User: The target is a bacterial Nudix hydrolase domain-containing protein.

Target sequence: MSGHAQKPFGVSVLVFIKDDQDRFLMLKRTRAPNFNCWTPLGGKVEIDEGESPHDCAVREVFEEAGMTIGTNDLHLFGMISEKNYEGEKHWLMFLFECKKTIDFHPEVMEEGHFDFFSRAEIDDLPDEELPETDRQGLWASYDKYHTRFVALKADCDPKKKLEIIVEESF

Starting binder: MSFAQFAARGNHFREILASEKVSLSRGKKAYRRMTRLIDRNAGVKDPDFKRMRRLMKKAAANFEKRLQ

All structures and binding effects here are computed predictions, not measurements.

What do the binder swaps M1L and R40Q do?

Expert: Met1, in a loop, rests against target Glu107, and Arg40 in helix 2 against target Val108. The candidate ranks about level with the parent sequence, which is kept. Leu1 and Gln40 touch the same partners, suggesting that these contacts tolerate some variation.

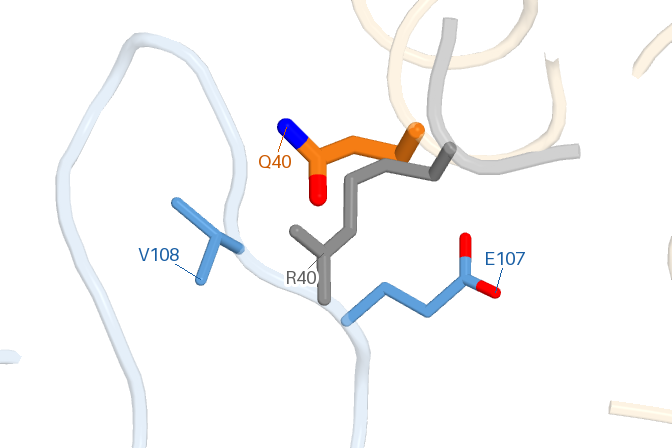
R40Q beside target Glu107 and Val108, with the old side chain gray, the new one orange and target residues blue. These views use one predicted model apiece and draw its polar contacts as dashes; a bond that most other predictions lack is treated as absent in the text.

User: What about H12Q with R36L?

Expert: His12 in helix 1 touches target Phe62 and hydrogen-bonds to Glu63; Arg36 in helix 2 touches target Met109. This candidate ranks far lower and has no reliable modelled placement. Losing the histidine ring may matter, but neither swap is tested alone.

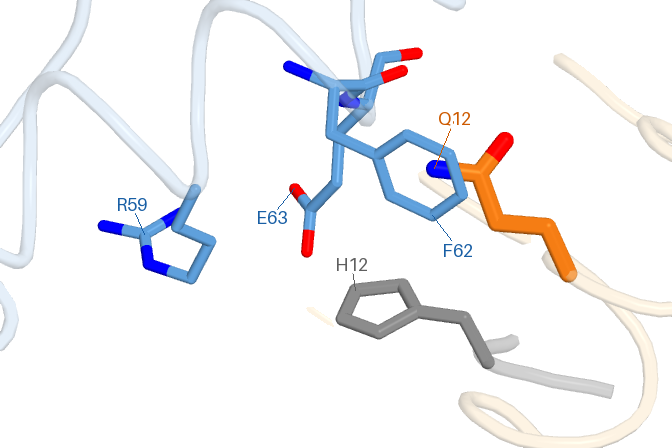
H12Q near target Arg59, Phe62 and Glu63.

User: And F13N with R40W?

Expert: Phe13 in helix 1 lies against target Glu63, and Arg40 against target Val108. The pair is predicted to destabilize the complex. The binder's position is uncertain, so no new contacts explain why.

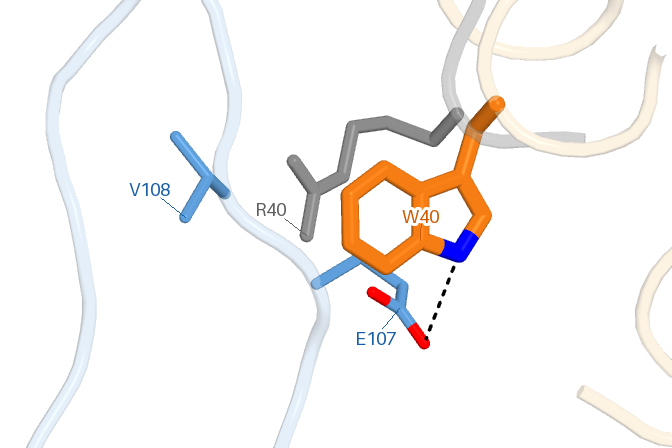
R40W beside target Glu107 and Val108.

User: How do F13A and K29R fare?

Expert: Phe13 meets target Glu63, while Lys29 in helix 2 forms salt bridges with target Glu46 and Glu60. The candidate ranks lower, without a dependable structure. Arginine keeps the charge, so the cost may lie in its shape or the missing phenyl ring.

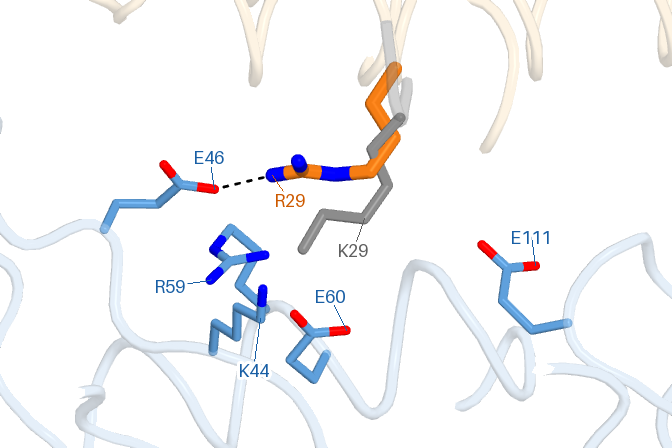
K29R among target Lys44, Glu46, Arg59, Glu60 and Glu111.

User: What happens with F13H and R40F?

Expert: The old side chains touch target Glu63 and Val108, respectively. A large destabilization is predicted, and the geometry is unresolved. Histidine may be too polar to replace Phe13, though R40F could also contribute.

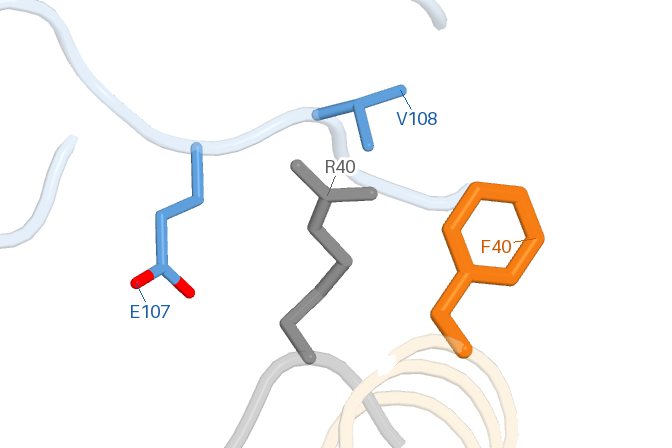
R40F laid onto the parent's pose, beside target Glu107 and Val108.

User: What about F13R with R32H?

Expert: Phe13 contacts target Glu63; Arg32 in helix 2 pairs with target Glu110, close to the target's like-charged Arg31. This candidate ranks far lower and cannot be placed reliably. Mostly neutral histidine would probably give up the salt bridge just as the phenyl ring is lost.

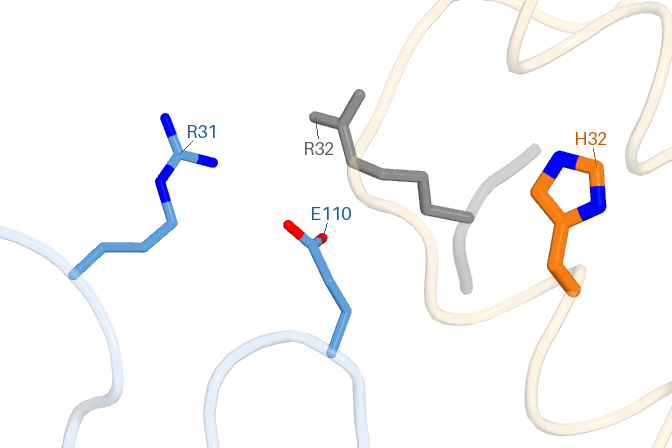
R32H laid onto the parent's pose, near target Arg31 and Glu110.

User: And S23Y with R32Y?

Expert: Ser23, in a binder loop, grazes target Glu46 and Glu49, and Arg32 bridges to target Glu110. These swaps are predicted to destabilize the complex. With no trustworthy arrangement, loop crowding and lost charge pairing remain guesses.

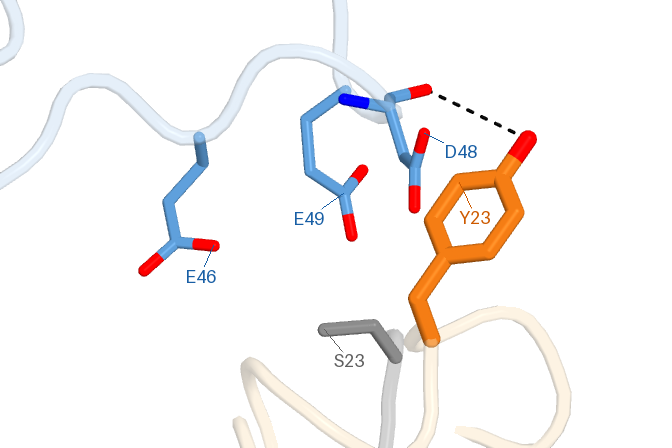
S23Y near target Glu46, Asp48 and Glu49.

User: What do R9A and R26N do?

Expert: Arg9 in helix 1 touches target Phe62 and Gly66 and hydrogen-bonds to the Glu63 backbone. Arg26 in helix 2 touches target Glu46 and pairs with Glu49, near Arg59. The candidate ranks far lower, with no clear binding mode. Plausibly, the shorter side chains cover too little surface.

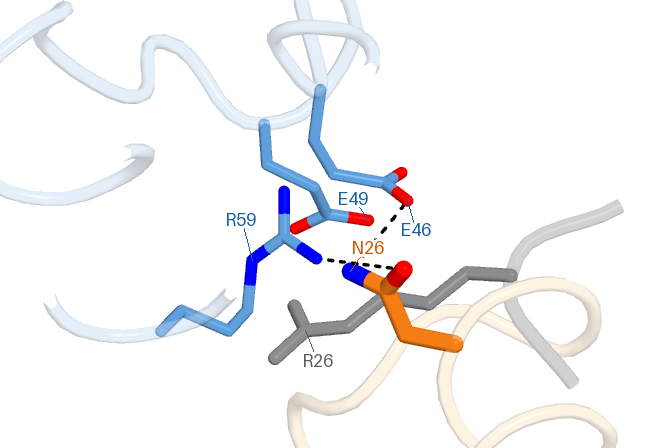
R26N near target Glu46, Glu49 and Arg59.

User: How about R9T with R33K?

Expert: Arg9 lies against target Phe62 and Gly66. Arg33 in helix 2 bridges to target Glu60, Glu63, Glu64 and Glu111 and touches Met109. The ranking is lower and the placement uncertain. Threonine may lack reach, and lysine lacks arginine's broad, flat end.

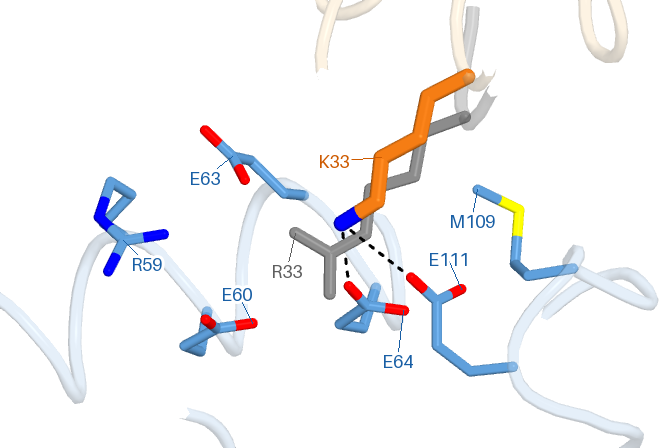
R33K among target Arg59, Glu60, Glu63, Glu64, Met109 and Glu111.

User: And R33W with R36A?

Expert: Arg33 sits in that glutamate cluster, and both arginines touch target Met109. Predicted stability is essentially unchanged, so the parent sequence stays. Trp33 lies against target Glu64, Met109, Glu111 and Phe114, and Ala36 still reaches target Met109. Ring packing may offset the lost salt bridges.

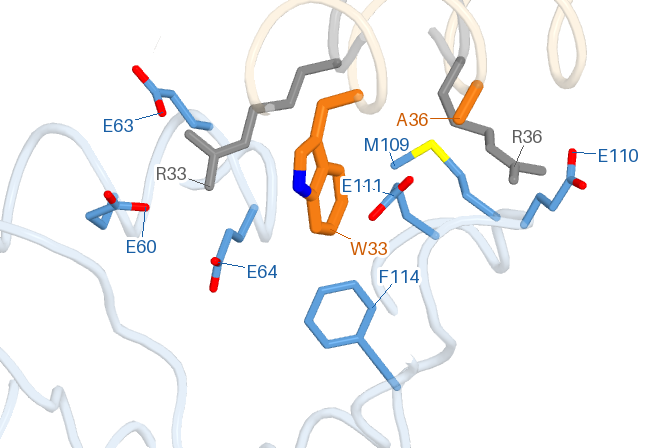
R33W and R36A with target residues including Glu64, Met109, Glu111 and Phe114.

User: What about R26F with R33T?

Expert: Arg26 pairs with target Glu49, and Arg33 with the glutamate cluster. The swaps are predicted to destabilize the complex greatly, and no credible pose emerges. Threonine probably supplies neither arginine's salt bridges nor tryptophan's surface, though Phe26 may share the blame.

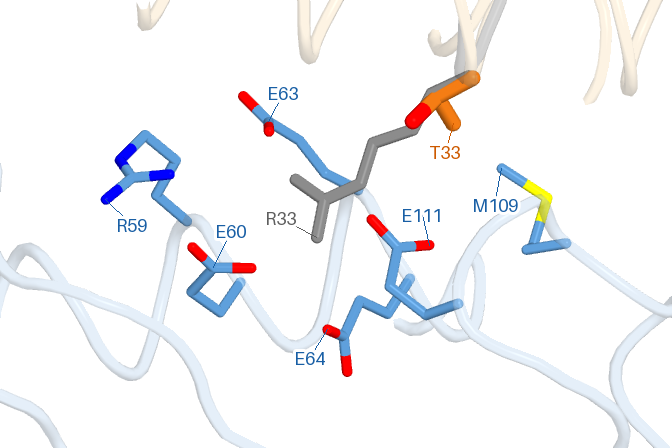
R33T laid onto the parent's pose, among target Arg59, Glu60, Glu63, Glu64, Met109 and Glu111.

User: How do R9Y and R36I fare?

Expert: Arg9 contacts target Phe62, Glu63 and Gly66, and Arg36 contacts target Met109. The candidate ranks higher and becomes the parent sequence. Tyr9 hydrogen-bonds to the target backbone at Phe62 and Gly66 and also reaches Met109, while Ile36 touches target Met109 and Glu110. Better nonpolar packing from either swap could explain the gain.

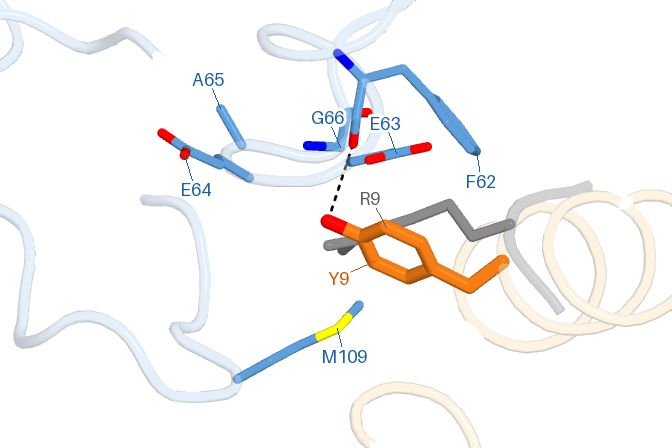
R9Y beside target Phe62 through Gly66 and Met109.

User: What about Y9W with I36R?

Expert: Tyr9 spans target Phe62, Glu63, Gly66 and Met109; Ile36 meets target Met109 and Glu110. The pair is predicted to stabilize the complex, and both swaps carry forward. Trp9 keeps the bond to target Phe62 and extends to Glu107, whereas Arg36 loses the packing and sits near the target's positive Arg31. Only Trp9 now differs from the start, so its broad ring likely accounts for the progress so far.

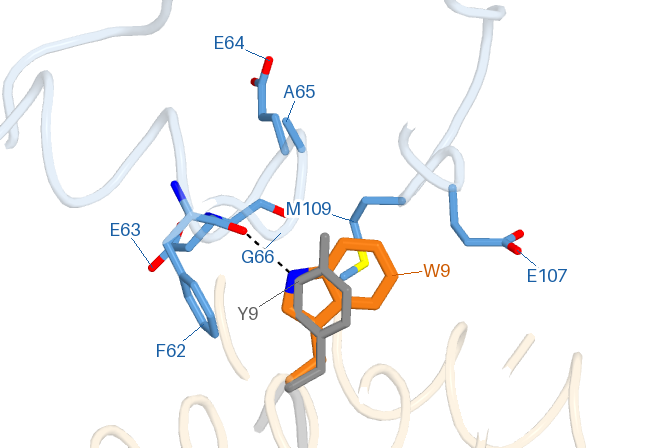
Y9W beside target Phe62 through Gly66, Glu107 and Met109.

User: And R26H with R36F?

Expert: Arg26 touches target Glu46, Glu49 and the like-charged Arg59, while Arg36 lies near target Arg31. This candidate ranks far higher and takes over as the parent sequence. His26 hydrogen-bonds to target Glu49 and, through its own backbone, to Glu46. Phe36 covers target Val108, Met109 and Glu110. Together they probably ease charge repulsion and improve the fit, though their shares cannot be separated.

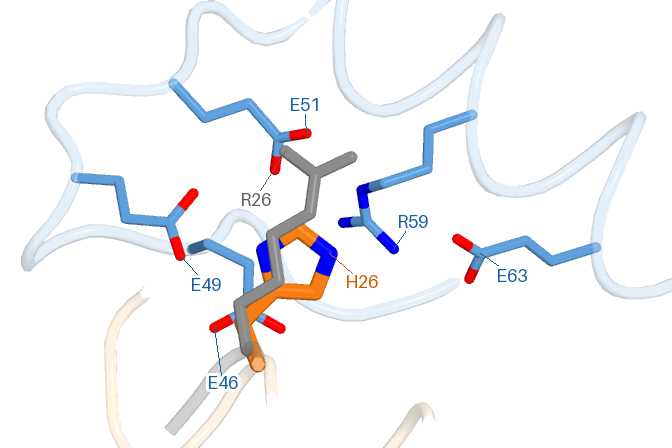
R26H among target Glu46, Glu49, Glu51, Arg59 and Glu63.

User: What do H26Y and K29Y do?

Expert: His26 bonds to target Glu46 and Glu49; Lys29 bridges to target Glu46 and Glu60 and bonds to the Lys44 backbone. Strong destabilization is predicted, with no reliable placement. The tyrosines may be too bulky for this polar patch, and neither replaces lysine's charge.

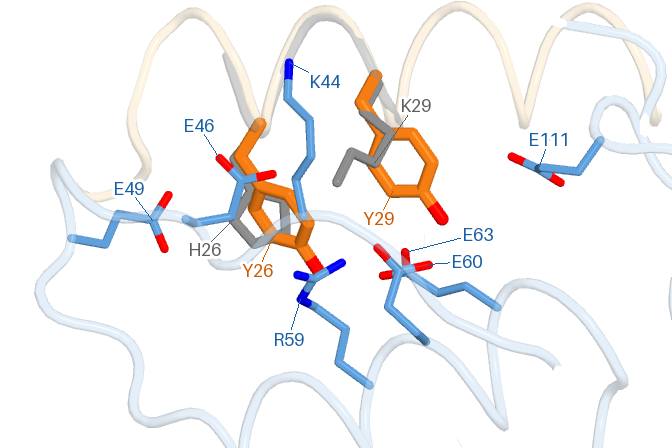
K29Y and H26Y laid onto the parent's pose, with target residues including Lys44, Glu46, Glu49 and Glu60.

User: How about W9Y with S23E?

Expert: Trp9 contacts target Phe62, Gly66, Glu107 and Met109, and Ser23 now hydrogen-bonds to target Glu49. The candidate ranks far lower. Tyr9 misses target Glu107, while Glu23 loses serine's side-chain bond and approaches target Asp48. Repulsion between acids likely compounds the effect of the smaller ring.

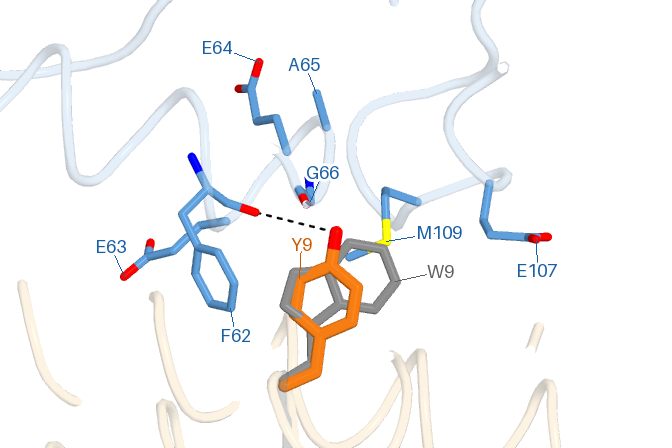
W9Y beside target Phe62 through Gly66, Glu107 and Met109.

User: And F36Y with R40N?

Expert: Phe36 lies across target Val108, Met109 and Glu110, and Arg40 touches target Val108. These swaps are predicted to destabilize the complex. Tyr36 keeps the same partners, but Asn40 hardly reaches target Val108, and binder Leu37 loses target Met109. Looser packing along this target loop may be responsible.

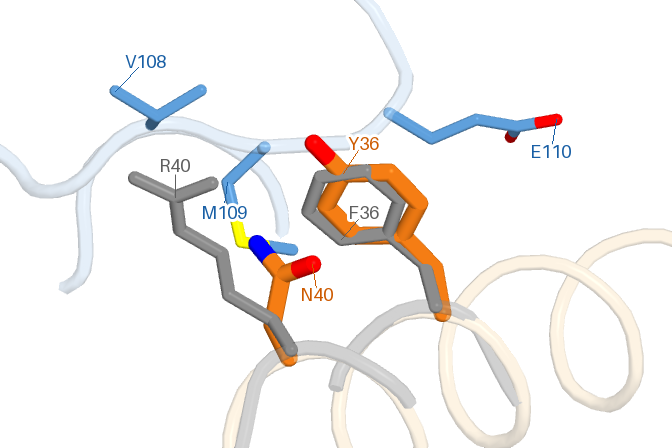
F36Y and R40N against target Val108, Met109 and Glu110.

User: What happens with W9Y and F36R?

Expert: Trp9 stretches from target Phe62 to Glu107, and Phe36 covers target Val108 through Glu110. This candidate ranks far lower. Tyr9 again misses target Glu107; Arg36 bonds to the target's Glu110 backbone but leaves Val108 and Met109. The added hydrogen bonds apparently do not repay the lost packing.

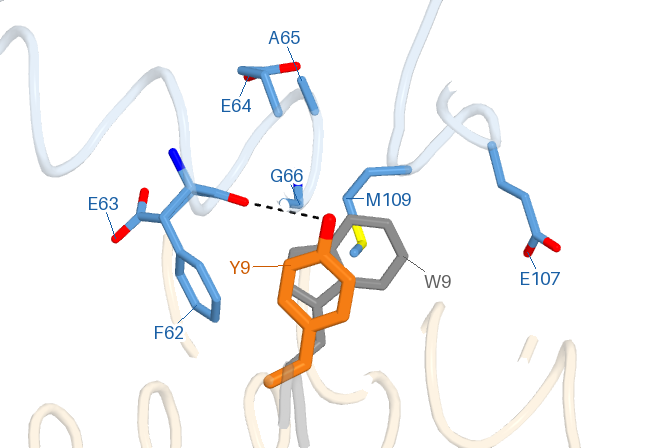
W9Y near target Phe62 through Gly66, Glu107 and Met109.

User: Which sequence ranks highest overall?

Expert: The candidate carrying R9W, R26H and R36F, which ranks far higher than the start and has a confidently modelled interface.

Its sequence: MSFAQFAAWGNHFREILASEKVSLSHGKKAYRRMTFLIDRNAGVKDPDFKRMRRLMKKAAANFEKRLQ

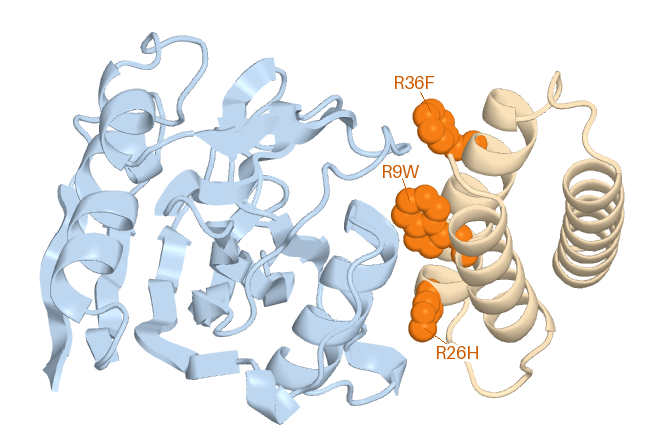
The whole final complex, with the target pale blue, the binder pale orange and side chains that differ from the start as orange spheres.

User: What does this target want from a binder?

Expert: Although the site is acidic, the predictions favor aromatic packing at two binder positions: tryptophan at 9, between target Phe62 and the loop bearing Glu107 and Met109, and phenylalanine at 36, over target Val108 through Glu110. Near target Glu46 and Glu49, they favor compact hydrogen-bonding residues, the binder's Ser23 and His26.

They also favor keeping binder Lys29, Arg32 and Arg33 opposite the target's glutamates, although tryptophan at 33 is tolerated alongside Ala36. Binder His12 and Phe13 are best left against target Glu63, since every candidate replacing either ranks lower.

Because the swaps come in pairs, individual preferences remain inferences. With that caution, the predictions argue against short side chains at binder position 9, an acid at 23, large aromatics at 23, 26 or 29, and arginine at 26 or 36, where the target has arginines of its own nearby.